The target is stress response regulator protein 1 from Aspergillus.

Target sequence: MQLLFVENNLAVQKLCHRIGQKLGCEVVVIGSGTAALDHLAMAPTLPHIIFIKTSLPGLSGYELVRIIRTQPPFCNDPQLQSIPLIGLTASASGTNLSRERATGYNDFLRVPLRVSTVGETIGHWSHRQIMGPADVPAWQMKAWHRHHRGPRSRL

Starting minibinder sequence: MKKKLTKKELKKLEKEFKKFEERNKGPEKKRVELRKELYESYKKSKQSPESRKEFEKLLKKFQNFSKKYQPIFERQNRFRRRIELLKAKQ

Here is the predicted structure of the unmutated complex.
């Protein structure tokens, strides 16, 4: 299992690596939205889930997601489009974002990141097949309701 | 809830997935090469009508390849995601 984190803060990057180690996952951390696009275009292996800081400097997280969903070559690659895109936000839920800025994400996690919440997010999204840029999460799983606060607010 | 797999069953499934990946290595390498070419071409496509035409030809090539090999990619995605789900549940 490969996790990609798009996060510019060095201390948070170290936390992402520790979380991946504790979950038994391979972790790639990329410090900017532009570098994330280059990675996704060129990497021989794609990540299985992508966590994106929403407030990245330069190319923001929501601009990054918009490009992934709408621009070549990303929008033309069904394998890449099947990857869950998870926003990392300080807000109580992703529903506080404008509708335009929330578009294209599959889910949101509240910072600070925890091994437990990242692990639950991986479990929730790893069994779903995502066929397009917009998606409705499978929030109906009992474990999801107990451990995640974001998906219920979107219903 | 789905029945929890044993460690032996999970290792067997991972071995099957590795065999599936190996059989699909050629098409996967081609997909990565085309994706990279299309990315570079898209950046240039805004510079001139000639570079836009080159991009559009490459986009058609990528779309035709994707249509032909999409069942393989979809199967690989489903298999990979099944493994990832089972590993995340420990």
């Amino acid at each position: 299992m490969q996790l990609l984190f798009v996060e510019n803060n060095l201390a948070v990057q170290k936390l992402c690596h520790r979380i991946g180690q504790k979950l038994g996952c391979e972790v790639v951390v990329i410090g900017s939205g532009t570098a994330a696009l280059d990675h996704l275009a060129m990497a021989p292996t794609l990540p299985h889930i992508i966590f994106i800081k929403t407030s990245l400097p330069g190319l923001s997280g929501y601009e990054l997601v918009r490009i992934i969903r709408t621009q070549p070559p990303f929008c033309n690659d069904p394998q890449l489009q099947s990857i869950p895109l998870i926003g990392l936000t300080a807000s109580a839920s992703g529903t506080n974002l404008s509708r335009e800025r929330a578009t294209g994400y599959n889910d949101f996690l509240r910072v600070p990141l925890r091994v437990s919440t990242v692990g639950e997010t991986i479990g929730h999204w790893s069994h779903r097949q995502i066929m397009g840029p917009a998606d409705v999460p499978a929030w109906q799983m009992k474990a999801w309701h107990r451990h995640h606060r974001g998906p219920r607010s979107r219903l | 809830m789905k029945k929890k797999l044993t460690k032996k069953e999970l290792k067997k499934l991972e071995k099957e997935f590795k065999k599936f990946e190996e059989r699909n290595k050629g098409p996967e390498k081609k997909r990565v090469e085309l994706r990279k070419e299309l990315y570079e071409s898209y950046k240039k496509s805004k510079q001139s009508p000639e570079s836009r035409k080159e991009f559009e030809k490459l986009l058609k090539k990528f779309q035709n390849f994707s249509k032909k090999y999409q069942p393989i990619f979809e199967r690989q995605n489903r298999f990979r995601r099944r493994i990832e789900l089972l590993k995340a549940k420990q």

All structures and binding outcomes described here were predicted by computer rather than measured.

## Mutant 1

The binder received R35L+K43E+F62W+E84D. R35 had hydrogen-bonded to the backbone of target L40, A41 and A43 and formed a salt bridge with target D77. K43 had grazed target D38, F62 had rested on target N76 and D77, and E84 on target M1.

These changes brought a steep decline in predicted binding, and the starting design remained the incumbent. No reliable complex emerged. Leucine cannot supply arginine's charge or side-chain hydrogen bonds, making R35L a likely culprit, though it was not tested alone.

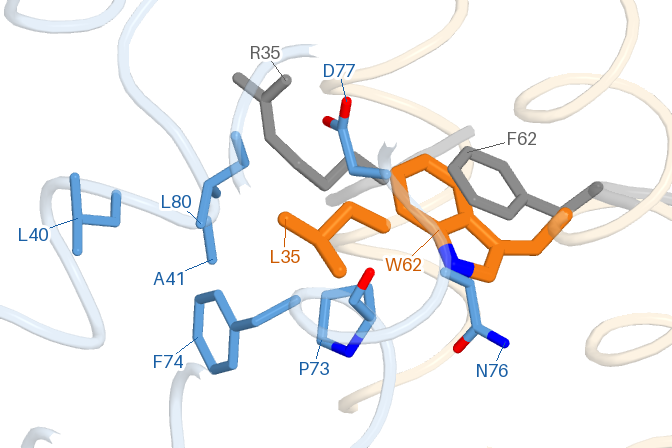
R35L and F62W overlaid on the earlier pose near target L40, A41, N76 and D77, with old side chains gray, new ones orange and target residues blue. These views use one predicted model apiece and draw its polar contacts as dashes; only those that persist from model to model count as bonds in the text.

## Mutant 2

In R31K+Y42I, binder R31 had been paired with target D77 and hydrogen-bonded to target Q79, while binder Y42 had lain against target P72.

The resulting complex was likely far looser than the incumbent's, and the mutant was dropped. Its placement on the target was uncertain. Lysine keeps the positive charge, whereas isoleucine removes a flat ring suited to stacking on proline, so Y42I may have been the costlier change.

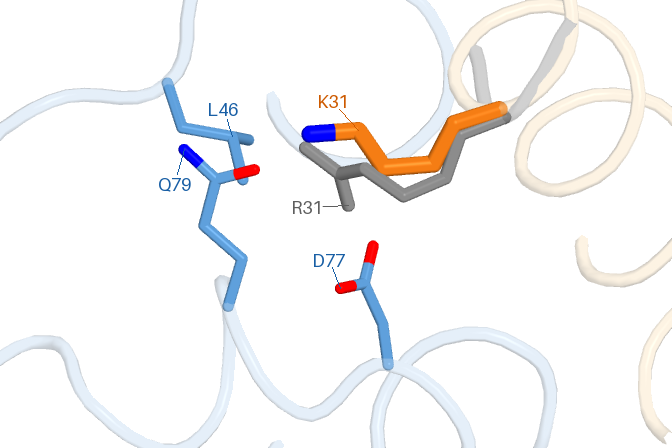
R31K overlaid on the earlier pose beside target L46, D77 and Q79.

## Mutant 3

R31K returned in R31K+L38M+F62L+R81L. Binder L38 had touched target P73, and F62 target N76 and D77. Binder R81 had lain on target S126 and hydrogen-bonded to the backbone of target R128.

This mutant was a worse predicted binder than the incumbent and was set aside. K31 kept the salt bridge and hydrogen bond, and M38 kept its contact. L62 lost target D77, L81 traded its hydrogen bond for packing on target H48, Q129 and I130, and binder L85 left target H127. The losses at 62 and 81 plausibly outweighed the new packing.

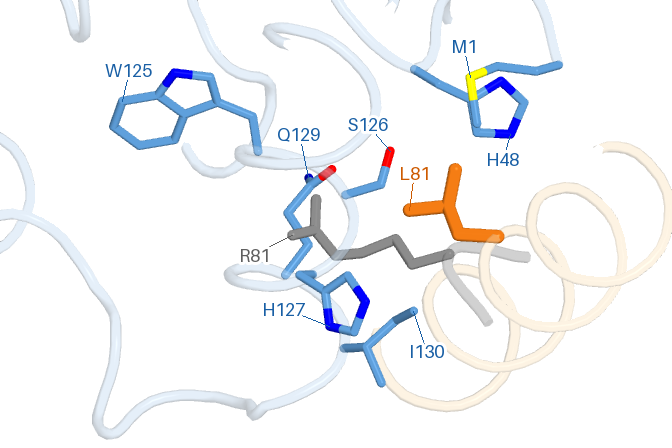
R81L among target H48, S126, Q129 and I130.

## Mutant 4

F62M+Q63G replaced the binder ring lying on target N76 and D77, along with a glutamine that only brushed target N76.

Predicted binding dropped sharply, so the incumbent stood. M62 retained the ring's partners, but G63 made no lasting contact and the binder shifted on the target. Glycine tends to destabilize helices, and it may have loosened the binder's second helix.

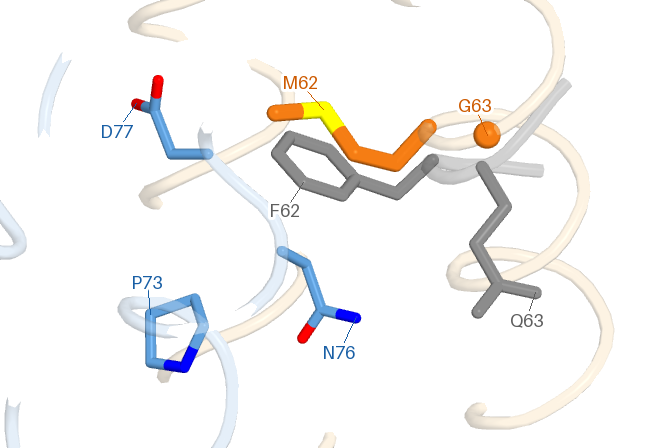
F62M and Q63G near target P73, N76 and D77.

## Mutant 5

R78K+L85Y altered the second helix, where binder R78 had no persistent partner and L85 leaned on target H127.

With these changes, the design became a tighter predicted binder and the new incumbent. K78 remained free and Y85 still met target H127, so the contacts did not explain the gain. An aromatic ring may suit histidine better than leucine does, but neither change was isolated.

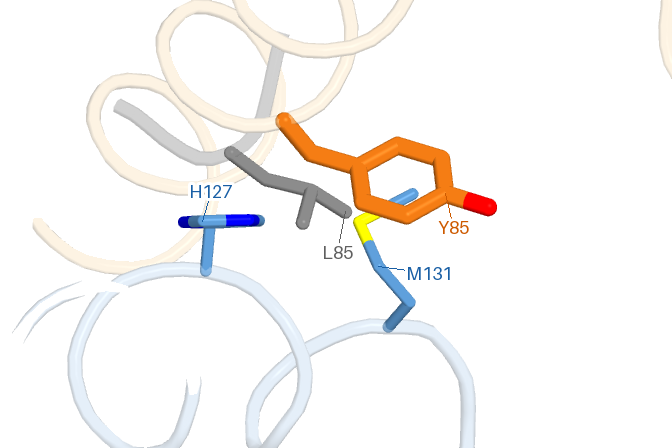
L85Y beside target H127 and M131, with the old binder overlaid on the new pose.

## Mutant 6

Next came S66N+E74N+N77T+A88L. Binder S66 had skimmed target N76 and P78, E74 had skimmed target Q79, N77 had hydrogen-bonded to that glutamine, and A88 had lacked a regular partner.

Predicted binding improved, and all four changes were carried forward. N66 hydrogen-bonded to the backbone of target N76, N74 to target D135 and the A134 backbone, and L88 reached target I122, while T77 gave up its hydrogen bond. Neutral amides probably suited these polar loops, and leucine added hydrophobic surface, though the credit cannot be divided.

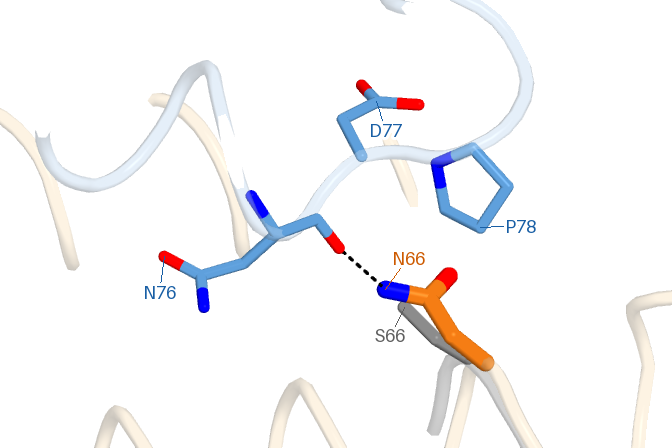
S66N beside target N76, D77 and P78.

## Mutant 7

E84L removed a binder charge that had rested against target M1 and H48.

The complex was likely about as tight as the incumbent's, and the change was not kept. L84 added packing on target I122 and S126, but binder K78 and R81 lost backbone hydrogen bonds to target I130 and H48, while others formed nearby. Gains and losses may have cancelled, and the acid appeared dispensable.

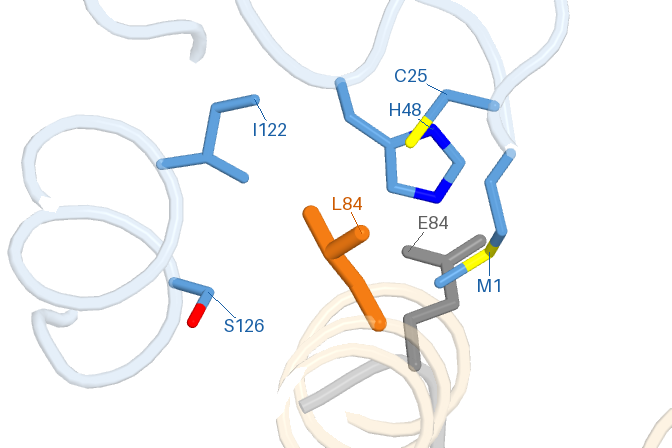
E84L among target M1, H48, I122 and S126.

## Mutant 8

The binder took V32I+F55Y+F62Y+N66D. V32 had sat on target P44, F55 on target P72, and F62 on target N76 and D77. N66 had bonded to the backbone of target N76.

This mutant was predicted to bind far worse than the incumbent and was discarded. I32 and Y55 kept their partners, but Y62 lost target D77, D66 lost its hydrogen bond, and binder Y42 and L59 slipped off the target. Aspartate cannot donate that bond and may also have been repelled by target D77.

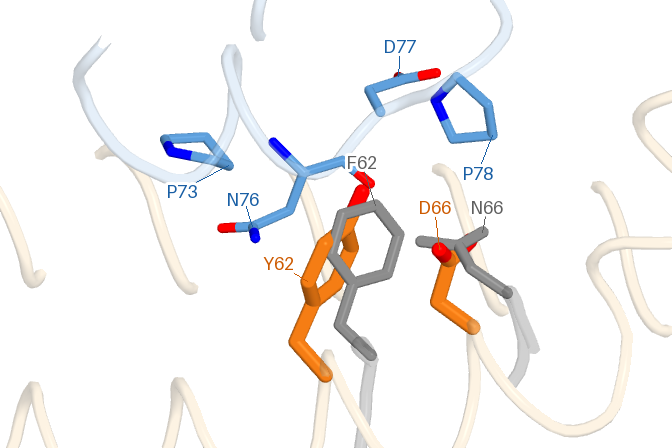
F62Y and N66D near target N76, D77 and P78.

## Mutant 9

V32L+E84Q changed the binder valine on target P44 and the glutamate on target M1 and H48.

Predicted binding fell, leaving the incumbent in place. L32 spread onto target M42 and A43, while Q84 lost target H48, and binder K78 and R82 let go of target I130. Since leucine had been tolerated at 84, lost charge was an unlikely cause. The longer residue at 32 may have nudged the binder out of position.

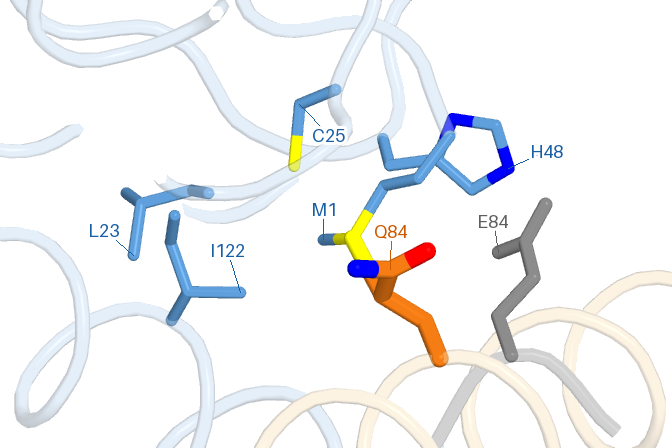
E84Q near target M1, H48 and I122.

## Mutant 10

R82K exchanged one basic binder residue for another at a contact with target I130.

The design became neither tighter nor weaker in the prediction, and R82 stayed. K82 hardly reached target I130, suggesting that this contact contributed little.

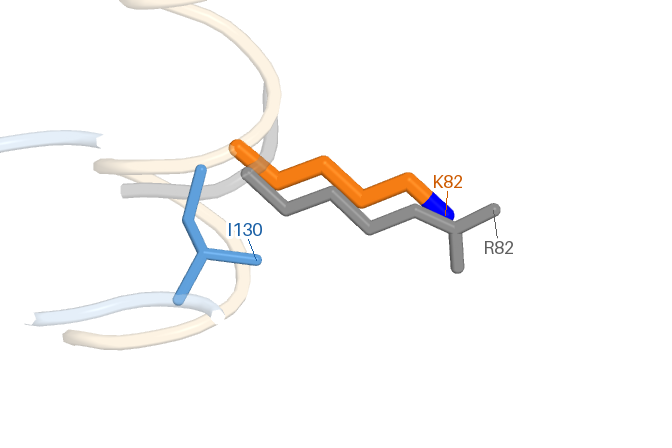
R82K beside target I130.

## Mutant 11

In E40K+K43E+L59I+Y85W, binder E40 had grazed target M42, K43 had formed a salt bridge with target D38, and L59 had touched target N76. Binder Y85 by now lay across target G123, S126, H127 and I130.

The outcome was a large decline in predicted binding, and the incumbent held. No dependable pose was found. K43E, also present in mutant 1, probably set like charges against each other at target D38, though tryptophan's bulk at 85 could have contributed too.

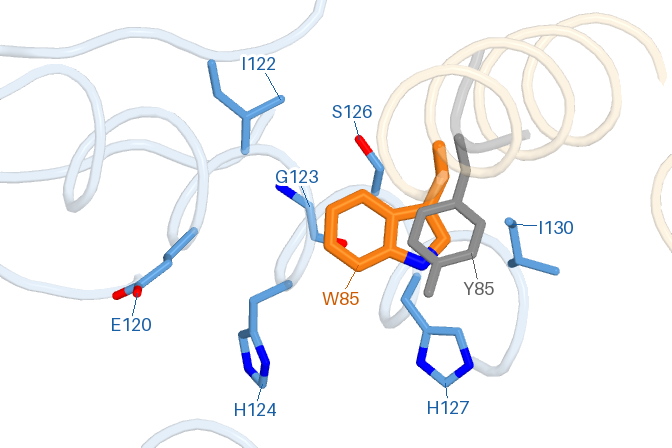
Y85W overlaid on the earlier pose near target G123, S126, H127 and I130.

## Mutant 12

K36R replaced the binder lysine that lay along target M42.

The complex was likely little different in strength from the incumbent's, so K36 was retained. R36 added a hydrogen bond to the backbone of target M42, but binder K43 lost its salt bridge with target D38, perhaps offsetting the gain.

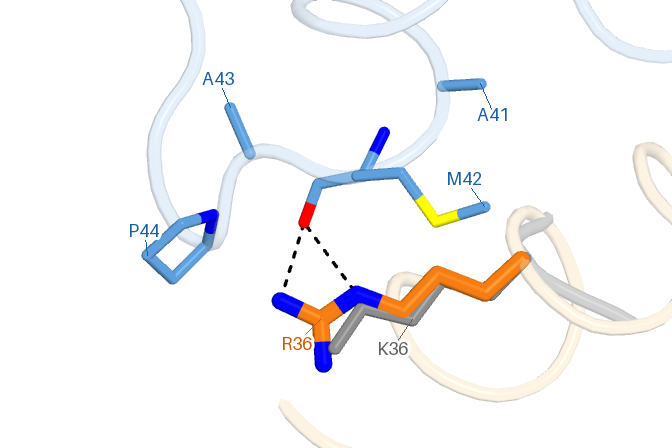
R36 from the K36R change beside target A41, M42, A43 and P44.

## Mutant 13

R31K was now made alone. In the incumbent, binder R31 had paired with target D77 and leaned on target Q79.

This mutant was a better predicted binder and became the incumbent. K31 kept the salt bridge and hydrogen-bonded to target Q79, while binder Y39 moved from target M42 to L37 and binder K43 and L59 lost contacts. Lysine's compact tip may have fitted better here. The result suggested that the accompanying changes had been responsible in mutants 2 and 3, although those were built on an earlier design.

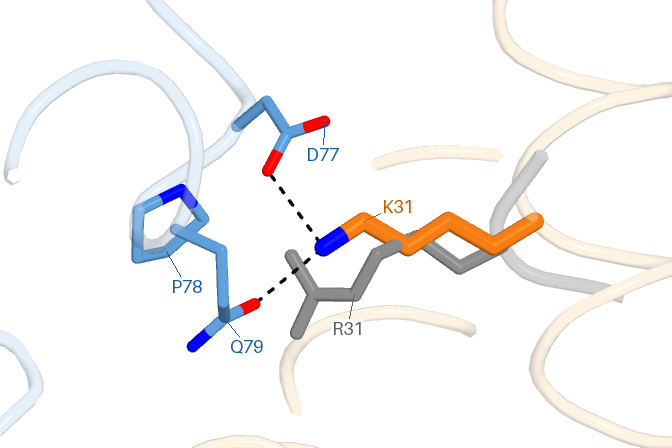
R31K beside target D77, P78 and Q79.

## Mutant 14

R35W+E40Y put aromatic rings at two binder positions. R35 had bridged target D77 and the backbone of target L40, A41 and A43, while E40 had only skimmed target M42.

Predicted binding plunged, and the mutant was abandoned. As in mutant 1, replacing R35 coincided with the loss of any credible pose. Arginine probably served as an anchor here, able to engage backbone carbonyls and an acid at once, though neither replacement was tested singly.

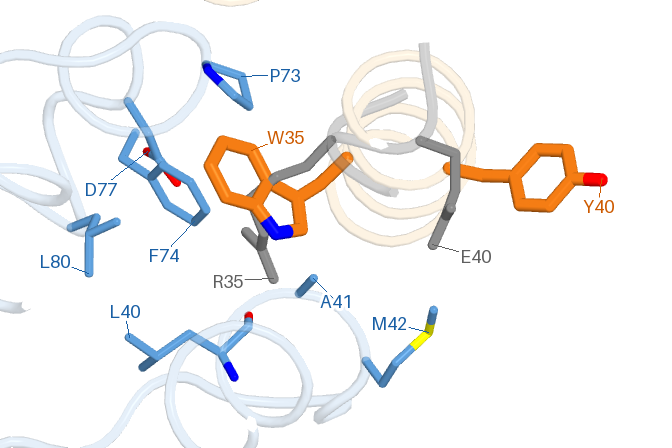
R35W and E40Y overlaid on the earlier pose near target L40, A41, M42 and D77.

## Mutant 15

In Y39W+E84A, binder Y39 had nestled among target L37, A41, P73 and F74 and hydrogen-bonded to target D38. Binder E84 had touched target M1 and H48 and bonded to the M1 backbone.

The design became a tighter predicted binder, and both changes were kept. W39 preserved the hydrophobic contacts and the hydrogen bond, and A84 still touched target M1 and H48. Binder Y42, K43 and Q70 gained polar links to target Q71, D38 and D135, respectively. The larger ring may have filled its pocket better, but alanine, which favors helices, could also have helped.

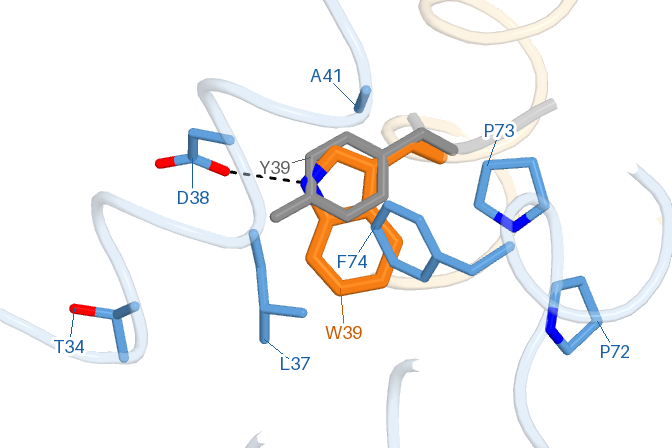
Y39W among target L37, D38, A41, P73 and F74.

## Mutant 16

F73V+L88M changed binder F73, which had lain on target Q79, and binder L88, which had touched target M1 and I122.

A marked decline in predicted binding followed, and the incumbent stayed. V73 still met target Q79, but M88 lost target M1, and binder Q70, R80 and R81 lost hydrogen bonds to target D135, H48 and Q129. Valine is smaller and less suited to helices, so it may have unsettled this stretch, though its effect was not separated from that of methionine.

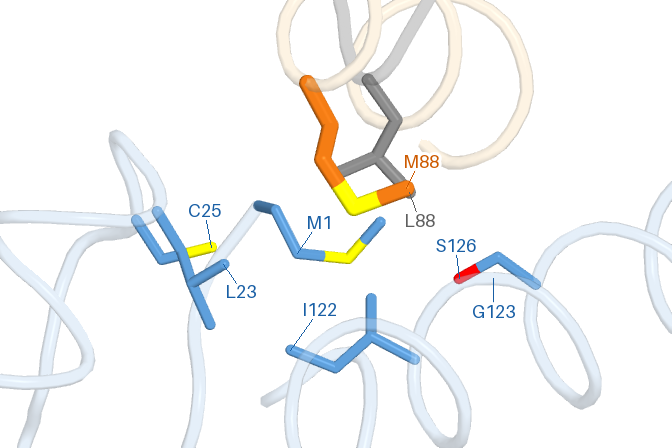
L88M near target M1, I122 and S126.

## Mutant 17

L13T+P49K altered two binder residues that had no sustained contact with the target.

The complex was likely about as tight as the incumbent's, and neither change was adopted. The new residues also stayed clear of the target, which probably explained the small effect, although binder Y85 lost touch with target S126.

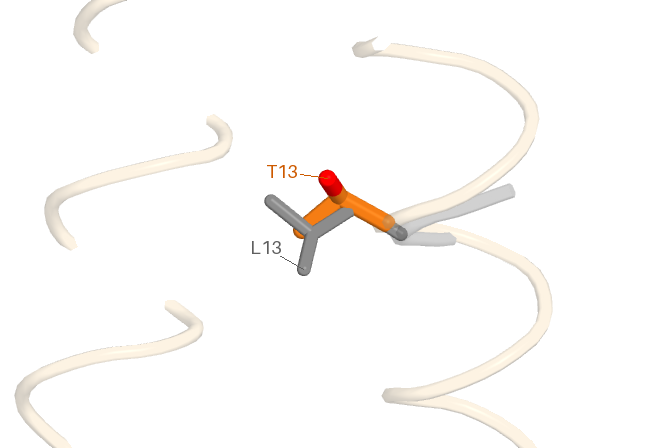
L13T, with no target residue close enough to be drawn.

## What the predictions favor

The best design was mutant 15, predicted to bind far better than the start. It carried R31K+Y39W+S66N+E74N+N77T+R78K+E84A+L85Y+A88L.

Final sequence: MKKKLTKKELKKLEKEFKKFEERNKGPEKKKVELRKELWESYKKSKQSPESRKEFEKLLKKFQNFNKKYQPIFNRQTKFRRRIAYLKLKQ

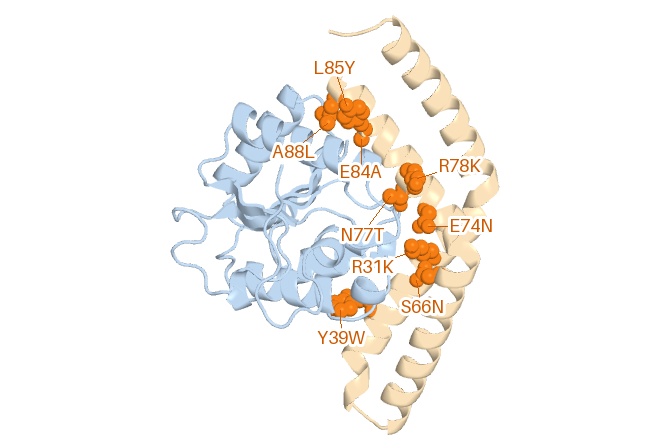
The final complex, with the target pale blue, the binder pale orange and side chains that differ from the start as orange spheres.

On the binder's first helix, the predictions favored positive charges facing the target's acids: lysine at 31 and arginine at 35 for target D77, with R35 also gripping the backbone of target L40, A41 and A43, and lysine at 43 for target D38. They favored a large aromatic at 39, against target L37, A41, P73 and F74, and tyrosine at 42, against target P72.

On the second helix, they favored phenylalanines at 62 and 73, over target N76, D77 and Q79, and neutral amides at 66 and 74, bonding to target N76 and D135. Arginine at 81 bonded around target Q129. Position 84 needed no charge, tyrosine at 85 covered target H127, and leucine at 88 met target M1 and I122.

The predictions argued against replacing binder R35, placing acids at 43 or 66, putting glycine at 63, and shrinking the rings at 42, 62 or 73. Each of these warnings came from combined changes, so they are less certain than the preference for lysine at 31, which was tested alone.